How does a binder get a grip on a surface made largely of small and medium hydrophobic side chains? That is the problem posed by this site on a BON domain-containing protein from the Pseudomonas syringae group. Alanine, valine, isoleucine and leucine are spread over helices, strands and loops, with polar groups among them.

The target sequence is: MDLIGWNTISPDQAIQVKVQHGRVTLEGDVQWQYQKEAAQKAINTLAGVAGLDNRLIVRPETACLDIKTLIEQALARSSELDASKIRVTAEGNQVRLEGYVHRWRERQAVEHAAWAVPGVKNVDNHLLIN

We start from a helical minibinder of 91 residues: SSEEEEEEEEEQLIAIKVFMNIIRALLKDAKSNSKEDLKIALRIAKQAKKAAKKLKKKVAKTNSSLAKKAEKLLKKFDKLEKKLKKKLKKQ

Folding the sequences together gives this model.
């Protein structure tokens, strides 16, 4: 059964569990420290657990969003860019930028924002200067 | 409600999900041989059911979306408990 579909109040990150010889290993990302501690407390309530390796990583708000959304959010935060004129599409690790900016510097700023997102391997920049 | 109440509700949901994942991992390893793993999985399923029921009751009036998620989890643990009891009888 896949836990990805068990979305909750927290970000859409699944906590993955491995069990070997009574030892529990936790893996995945959570947004807040209390979420990591809650997972540890849950396991501490179980009888018969020989050990716990808590490898959960606390990553702030951006950890669970896809590449397109992360780029769009970065552009929306910029006071220099009119994000409504910029279209972002992502397919796997490939990003395509389309639309309009006013200056070459803005075109580079949008491309840099796309490259800054973890997981981006290629940026196909089709922004036009208007 | 306070930020502490929302954190407590989420902590309870995280615990329930962790319990499900532990059971899945145990059953993967207990395919044919480990009666002890099945007994541990059954104990965790009963504990997870109790936690899901408590969460559902706690948020029934304040967060109907979370109450529905807790109900779905409760139903999944009910089915899992029956499956584990059946497997234990065969061993």
């Amino acid at each position: 059964m896949d836990l990805i579909g068990w979305n909750t109040i927290s970000p859409d990150q699944a906590i993955q569990v491995k069990v070997q010889h009574g030892r529990v290993t936790l893996e995945g990302d959570v947004q807040w420290q209390y979420q990591k501690e809650a997972a540890q407390k849950a396991i501490n309530t179980l009888a018969g657990v020989a050990g716990l390796d808590n490898r959960l990583i606390v990553r702030p708000e951006t950890a669970c969003l896809d590449i397109k959304t992360l780029i769009e959010q970065a552009l929306a935060r910029s006071s220099e860019l009119d994000a409504s004129k910029i279209r972002v599409t992502a397919e796997g690790n490939q990003v395509r930028l389309e639309g309009y900016v006013h200056r070459w510097r803005e075109r580079q700023a949008v491309e840099h924002a796309a490259w800054a997102v973890p997981g981006v391997k290629n940026v196909d920049n089709h922004l036009l200067i208007n | 409600s306070s930020e502490e109440e929302e954190e407590e509700e989420e902590e309870q949901l995280i615990a329930i999900k962790v319990f499900m994942n532990i059971i899945r991992a145990l059953l993967k390893d207990a395919k044919s041989n480990s009666k002890e793993d099945l007994k541990i999985a059954l104990r965790i399923a009963k504990q997870a059911k109790k936690a899901a029921k408590k969460l559902k009751k706690k948020v029934a009036k304040t967060n109907s979306s979370l109450a529905k998620k807790a109900e779905k989890l409760l139903k999944k643990f009910d089915k899992l408990e029956k499956k584990l009891k059946k497997k234990l009888k065969k061993q």

All the structures and binding effects we discuss are inferred by computation, not observed in experiments. Each trial makes one replacement in the best design so far, which we call the parent, and is ranked against it.

## Trial 1: Position 22

We begin in the binder's first helix with isoleucine 22 to leucine. The isoleucine rests against the target's Ile43.

The variant ranks better and becomes the parent. Leu22 lies against Val17 on a target strand, and the binder shifts: its Met20 trades the target's Trp6 for Ile9, which its Lys76 also reaches. Leucine is the same size as isoleucine but branches farther from the backbone, so the gain probably comes from shape.

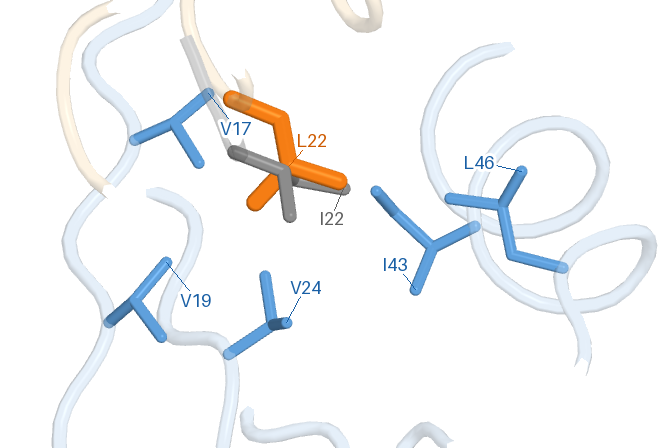
Isoleucine 22 to leucine, with the old side chain gray, the new one orange, and target residues Val17, Val19, Val24, Ile43 and Leu46 blue. The close-ups each come from a single predicted structure, whose polar contacts are dashed; the description keeps to bonds found in a majority of the models.

## Trial 2: Position 11

Earlier in that helix, we change glutamate 11 to asparagine. The glutamate lies across Tyr34 and Ala38 on a target helix.

This ranks far worse, and we keep the parent. No reliable arrangement of the complex emerges, so we cannot read new contacts. Asparagine is shorter and a poorer helix former, and either property could be responsible.

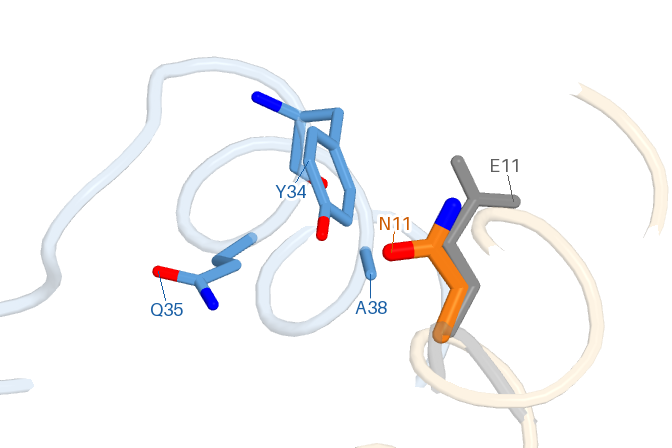
Glutamate 11 to asparagine, with the variant overlaid on the parent's pose beside target residues Tyr34, Gln35 and Ala38.

## Trial 3: Position 14

Next comes isoleucine 14 to valine, which removes one carbon from a first-helix side chain touching the target's Gln35, Ala38 and Ala39.

The design ranks worse and is set aside. Val14 keeps the same neighbours, but the binder moves, losing hydrogen bonds from its Arg24 to the target's Ile9 backbone and from its Gln47 to the target's Thr45. The small target alanines may need the fuller side chain to meet them snugly.

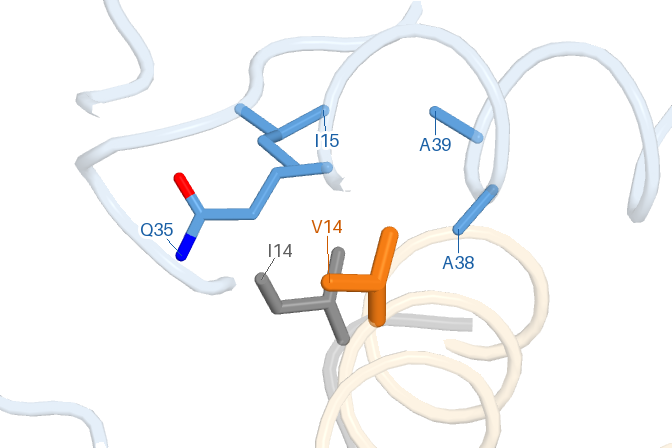
Isoleucine 14 to valine, with the parent overlaid on the new pose near target residues Ile15, Gln35, Ala38 and Ala39.

## Trial 4: Position 17

One turn along, we try lysine 17 to glutamine. The lysine forms a salt bridge with the target's Asp12.

Glutamine ranks better, and we carry it forward. It settles against the target's Pro11, while a shift takes the binder's Met20 and Arg24 out of their contacts with target Ile9 and Trp6. An exposed salt bridge often yields little once the cost of shedding water is paid, and a neutral side chain may suit the proline ring better.

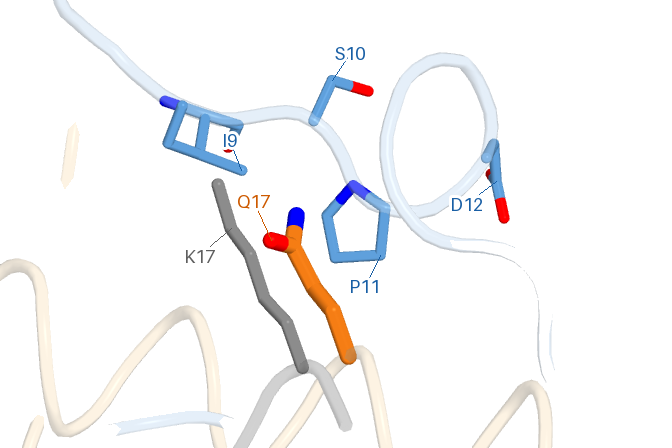
Lysine 17 to glutamine, beside target residues Ile9, Ser10, Pro11 and Asp12.

## Trial 5: Position 19

Now consider phenylalanine 19 to isoleucine, still in the first helix. The aromatic ring covers the target's Ala42 and Leu46.

The result ranks far worse, so phenylalanine stays. Ile19 finds no lasting contact with the target. The binder repositions, its Gln17 gaining a hydrogen bond to the target's Asp12 backbone while its Glu10 and Gln47 lose theirs to target Gln35 and Thr45. Being hydrophobic is apparently not enough here without the ring's reach and breadth.

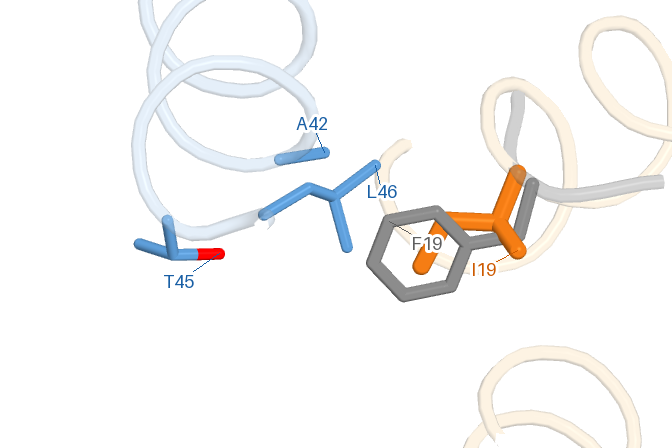
Phenylalanine 19 to isoleucine, with target residues Ala42, Thr45 and Leu46.

## Trial 6: Position 40

We cross to the second helix for isoleucine 40 to leucine. This isoleucine has no consistent partner on the target.

The replacement ranks better and joins the parent. Leu40 touches Gly48 in a target loop, and the binder's Leu22 now also reaches the target's Val24. Glycine leaves its backbone accessible, and leucine's forked tip plausibly covers that surface better.

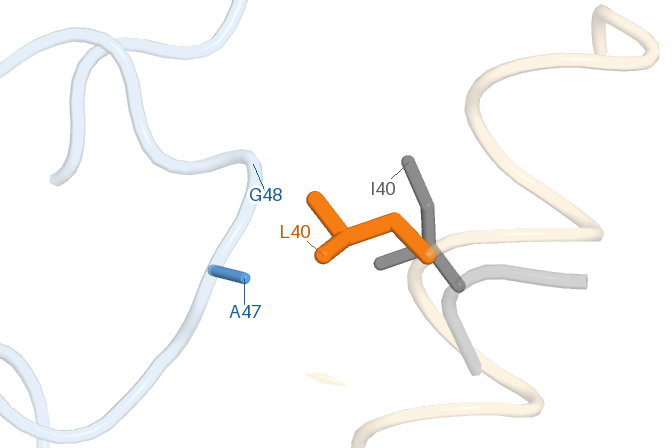
Isoleucine 40 to leucine, next to target residues Ala47 and Gly48.

## Trial 7: Position 83

In the third helix, we change lysine 83 to isoleucine. The lysine makes no sustained contact with the target.

The ranking is essentially unchanged, and the parent stands. Ile83 does not engage the target either, although a shift brings the binder's Leu80 against the target's Trp6. Extra hydrophobic surface seems to offer little when it has no partner.

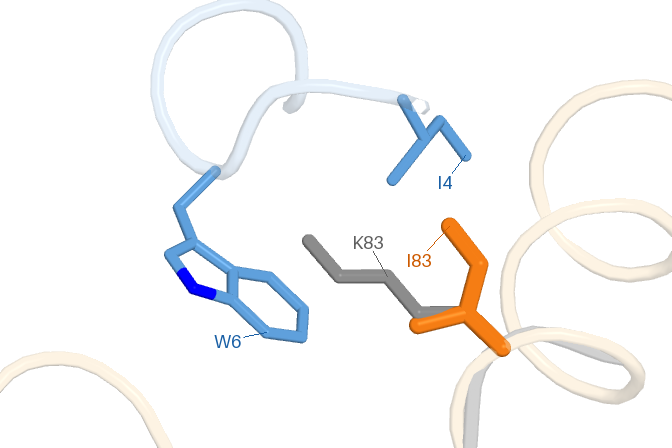
Lysine 83 to isoleucine, with the parent overlaid on the new pose and target residues Ile4 and Trp6 drawn.

## Trial 8: Position 15

Back in the first helix, we take alanine 15 to lysine. The alanine only grazes the target's Ala42.

Lysine ranks worse and is not kept. It makes fuller contact with that target alanine, and the shifted binder picks up contacts with target Trp6 and Ile9, but its Gln47 loses the hydrogen bond to target Thr45. A likely reading is that a small residue here lets the helices sit close together.

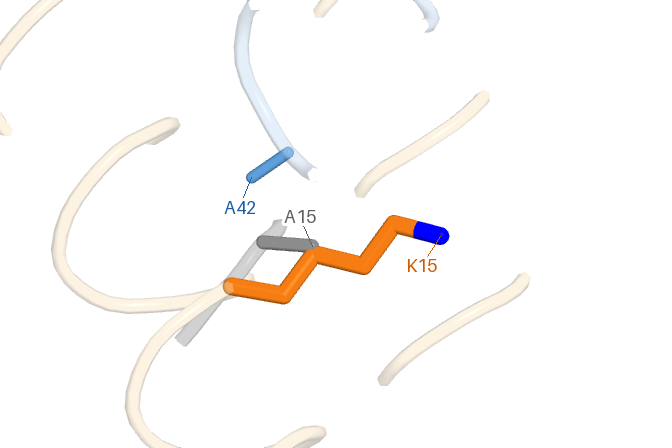
Alanine 15 to lysine, beside target residue Ala42.

## Trial 9: Position 10

With glutamate 10 to lysine, we reverse a charge in the first helix. The glutamate hydrogen-bonds to the target's Tyr34 and Gln35 and also leans on that tyrosine.

The reversal ranks worse, leaving the parent in place. The binder shifts, and Lys10 merely brushes the tyrosine, making neither hydrogen bond. The cost could lie in the lost bonds, the looser packing or the positive charge; this trial alone cannot separate them.

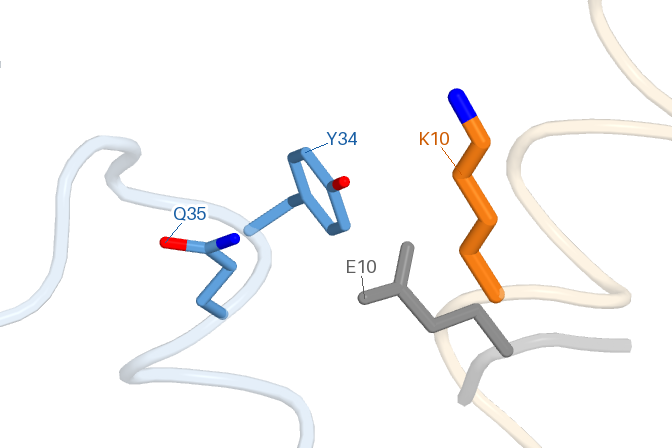
Glutamate 10 to lysine, with target residues Tyr34 and Gln35.

## Trial 10: Position 48

Here we replace a second-helix residue, alanine 48 to methionine. The alanine has no regular contact with the target.

This variant ranks far worse and is dropped. Met48 finds no target partner either, yet the binder moves, and its Glu10 and Leu22 lose contacts with target Tyr34, Gln35 and Val24. Direct contacts do not explain the result. Perhaps the larger side chain crowds the binder's own helices and distorts the face they present.

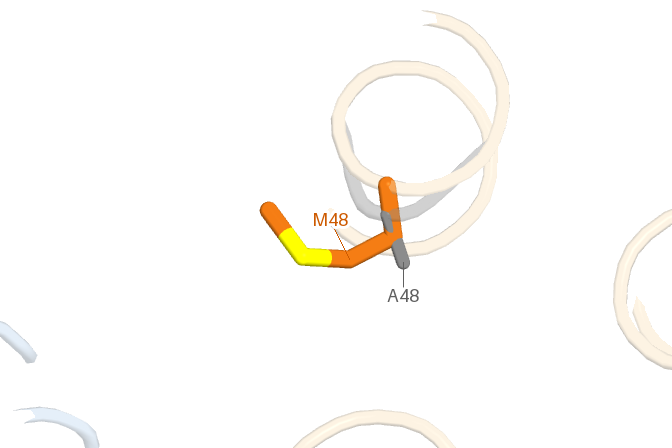
Alanine 48 to methionine, with the parent overlaid on the new pose and no target residue near enough to draw.

## Trial 11: Position 44

A turn earlier, we try isoleucine 44 to leucine. The isoleucine sits against Leu46 in the target's loop.

Leucine ranks far worse here, and we retain isoleucine. The contact with target Leu46 survives, but others go: binder Leu22 leaves target Val24, binder Leu40 leaves target Gly48, and binder Gln47 no longer hydrogen-bonds to target Thr45. Isoleucine's branching may set how this helix seats against the loop. Notice that the same replacement helped at positions 22 and 40, so its value depends on the surroundings.

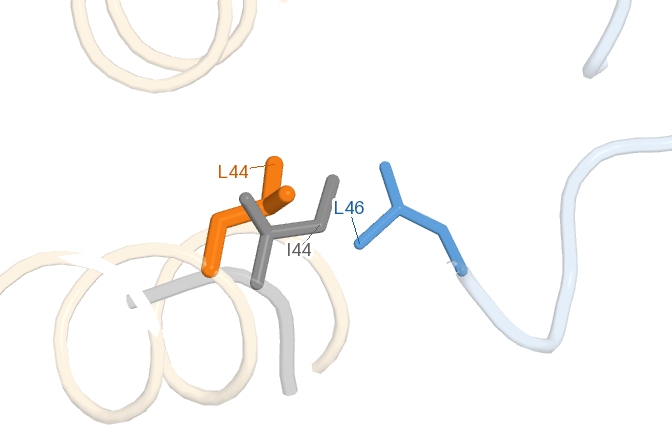
Isoleucine 44 to leucine, next to target residue Leu46.

## Trial 12: Position 10

We return to the first helix for glutamate 10 to glutamine. This keeps the shape but removes the charge of the side chain that rests on the target's Tyr34 and hydrogen-bonds to it and to Gln35.

The two designs rank about level, so glutamate remains. Gln10 still rests on the tyrosine but makes neither hydrogen bond. Those bonds therefore look dispensable, and lysine's penalty more likely came from poor packing or positive charge.

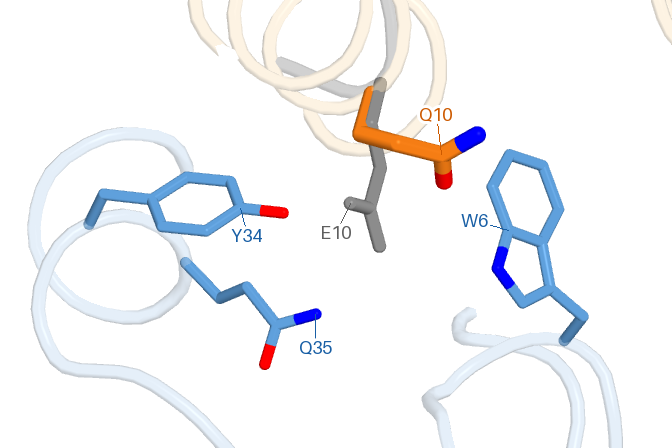
Glutamate 10 to glutamine, with target residues Trp6, Tyr34 and Gln35.

## Trial 13: Position 3

Near the start of the first helix, we change glutamate 3 to arginine. The glutamate touches the target's Met1.

We see no appreciable change in rank and keep the parent. The binder shifts, and Arg3 has no stable hold on the target. Chain ends are often mobile, so this contact probably contributes little.

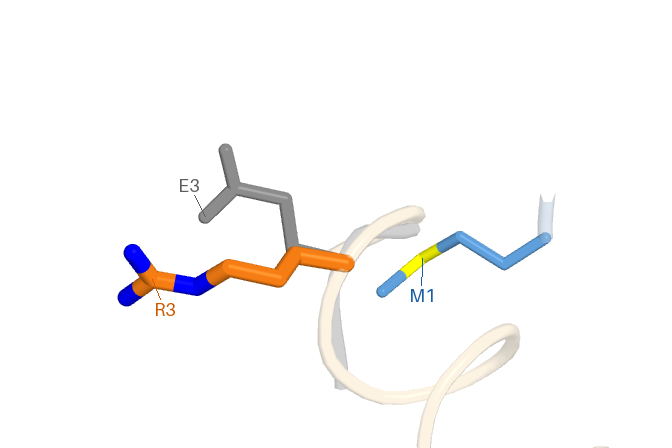
Glutamate 3 to arginine, with target residue Met1.

## Trial 14: Position 11

Now we try glutamate 11 to arginine, at the first-helix position that contacts the target's Tyr34 and Ala38.

It ranks about the same and is not adopted. Arg11 keeps the alanine contact but loses the tyrosine, and the binder's Arg43 loses its hydrogen bond to the target's Ala47 backbone. Since a positive residue is tolerated, loss of negative charge is unlikely to explain the asparagine result.

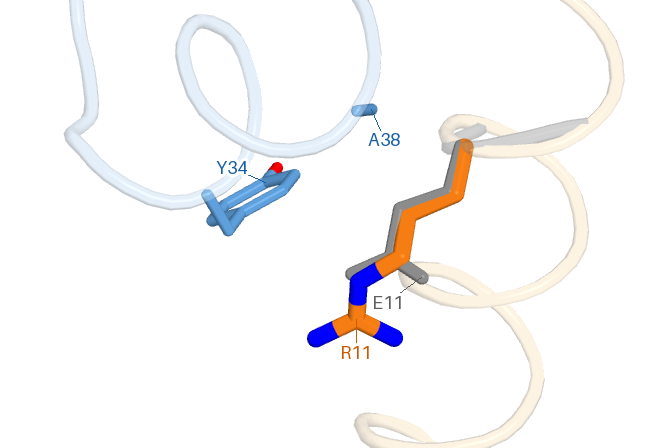
Glutamate 11 to arginine, beside target residues Tyr34 and Ala38.

## Trial 15: Position 11

What about glutamate 11 to lysine? Again we start from a glutamate lying across the target's Tyr34 and Ala38.

The ranking hardly moves, and the parent is unchanged. Lys11 preserves both contacts. Glutamate, arginine and lysine are all longer than asparagine and more comfortable in a helix, which suggests that those properties matter here more than the sign of the charge.

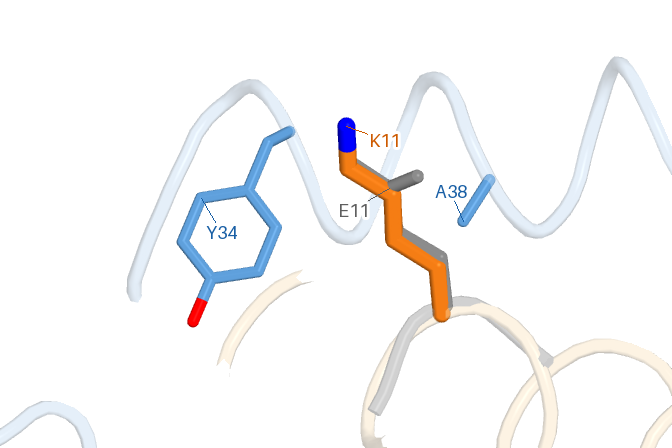
Glutamate 11 to lysine, beside target residues Tyr34 and Ala38.

## Trial 16: Position 25

Farther along the first helix, we take alanine 25 to leucine. The alanine lightly touches Val17, Lys18 and Val19 on a target strand.

With leucine the design ranks far worse, and alanine stays. The binder cannot be placed on the target with confidence, so its new contacts are unknown. The likeliest explanation is that the helix passes too close to the strand to accommodate leucine.

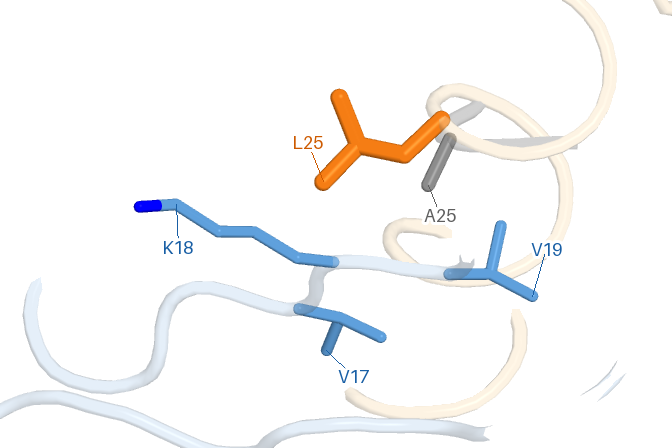
Alanine 25 to leucine, with the variant overlaid on the parent's pose near target residues Val17, Lys18 and Val19.

## What this target wants

The best design carries isoleucine 22 to leucine, lysine 17 to glutamine and isoleucine 40 to leucine. It ranks far better than the start, and its interface is predicted with confidence.

Its sequence is: SSEEEEEEEEEQLIAIQVFMNLIRALLKDAKSNSKEDLKLALRIAKQAKKAAKKLKKKVAKTNSSLAKKAEKLLKKFDKLEKKLKKKLKKQ

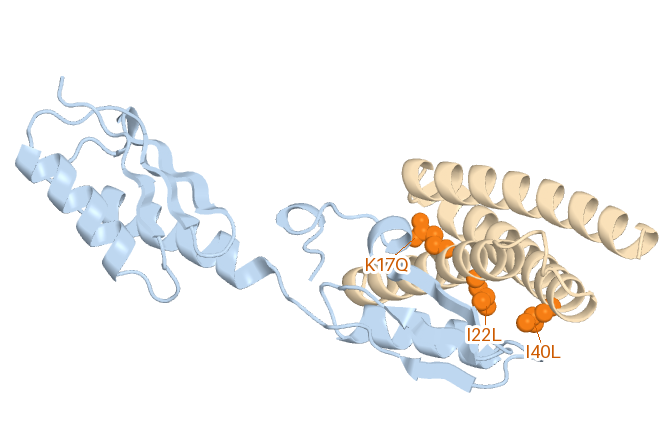
The whole final complex, with the target pale blue, the binder pale orange and the side chains that differ from the start as orange spheres.

The predictions favor a closely fitted hydrophobic face on the binder's first helix: isoleucine at 14 against target Ala38 and Ala39, phenylalanine at 19 over target Ala42 and Leu46, and leucine at 22 against target Val17, Val19 and Val24. On the second helix, they favor leucine at 40 beside target Gly48 and isoleucine at 44 on target Leu46. The binder's Val18 adds packing, and its Asn21, Arg43 and Gln47 add hydrogen bonds, though no trial replaces these.

Around that core, predicted binding is better with glutamine than lysine at binder position 17. Position 10 accepts glutamate or glutamine lying on target Tyr34, and position 11 accepts long, helix-friendly side chains of either charge. The replacements at 3 and 83 make little difference.

The predictions argue against bulk at the binder's alanines 15, 25 and 48, smaller side chains at 14 and 19, lysine at 10, asparagine at 11 and leucine at 44. On this modelled surface, even side chains of identical size are not interchangeable, so branching has to be chosen position by position.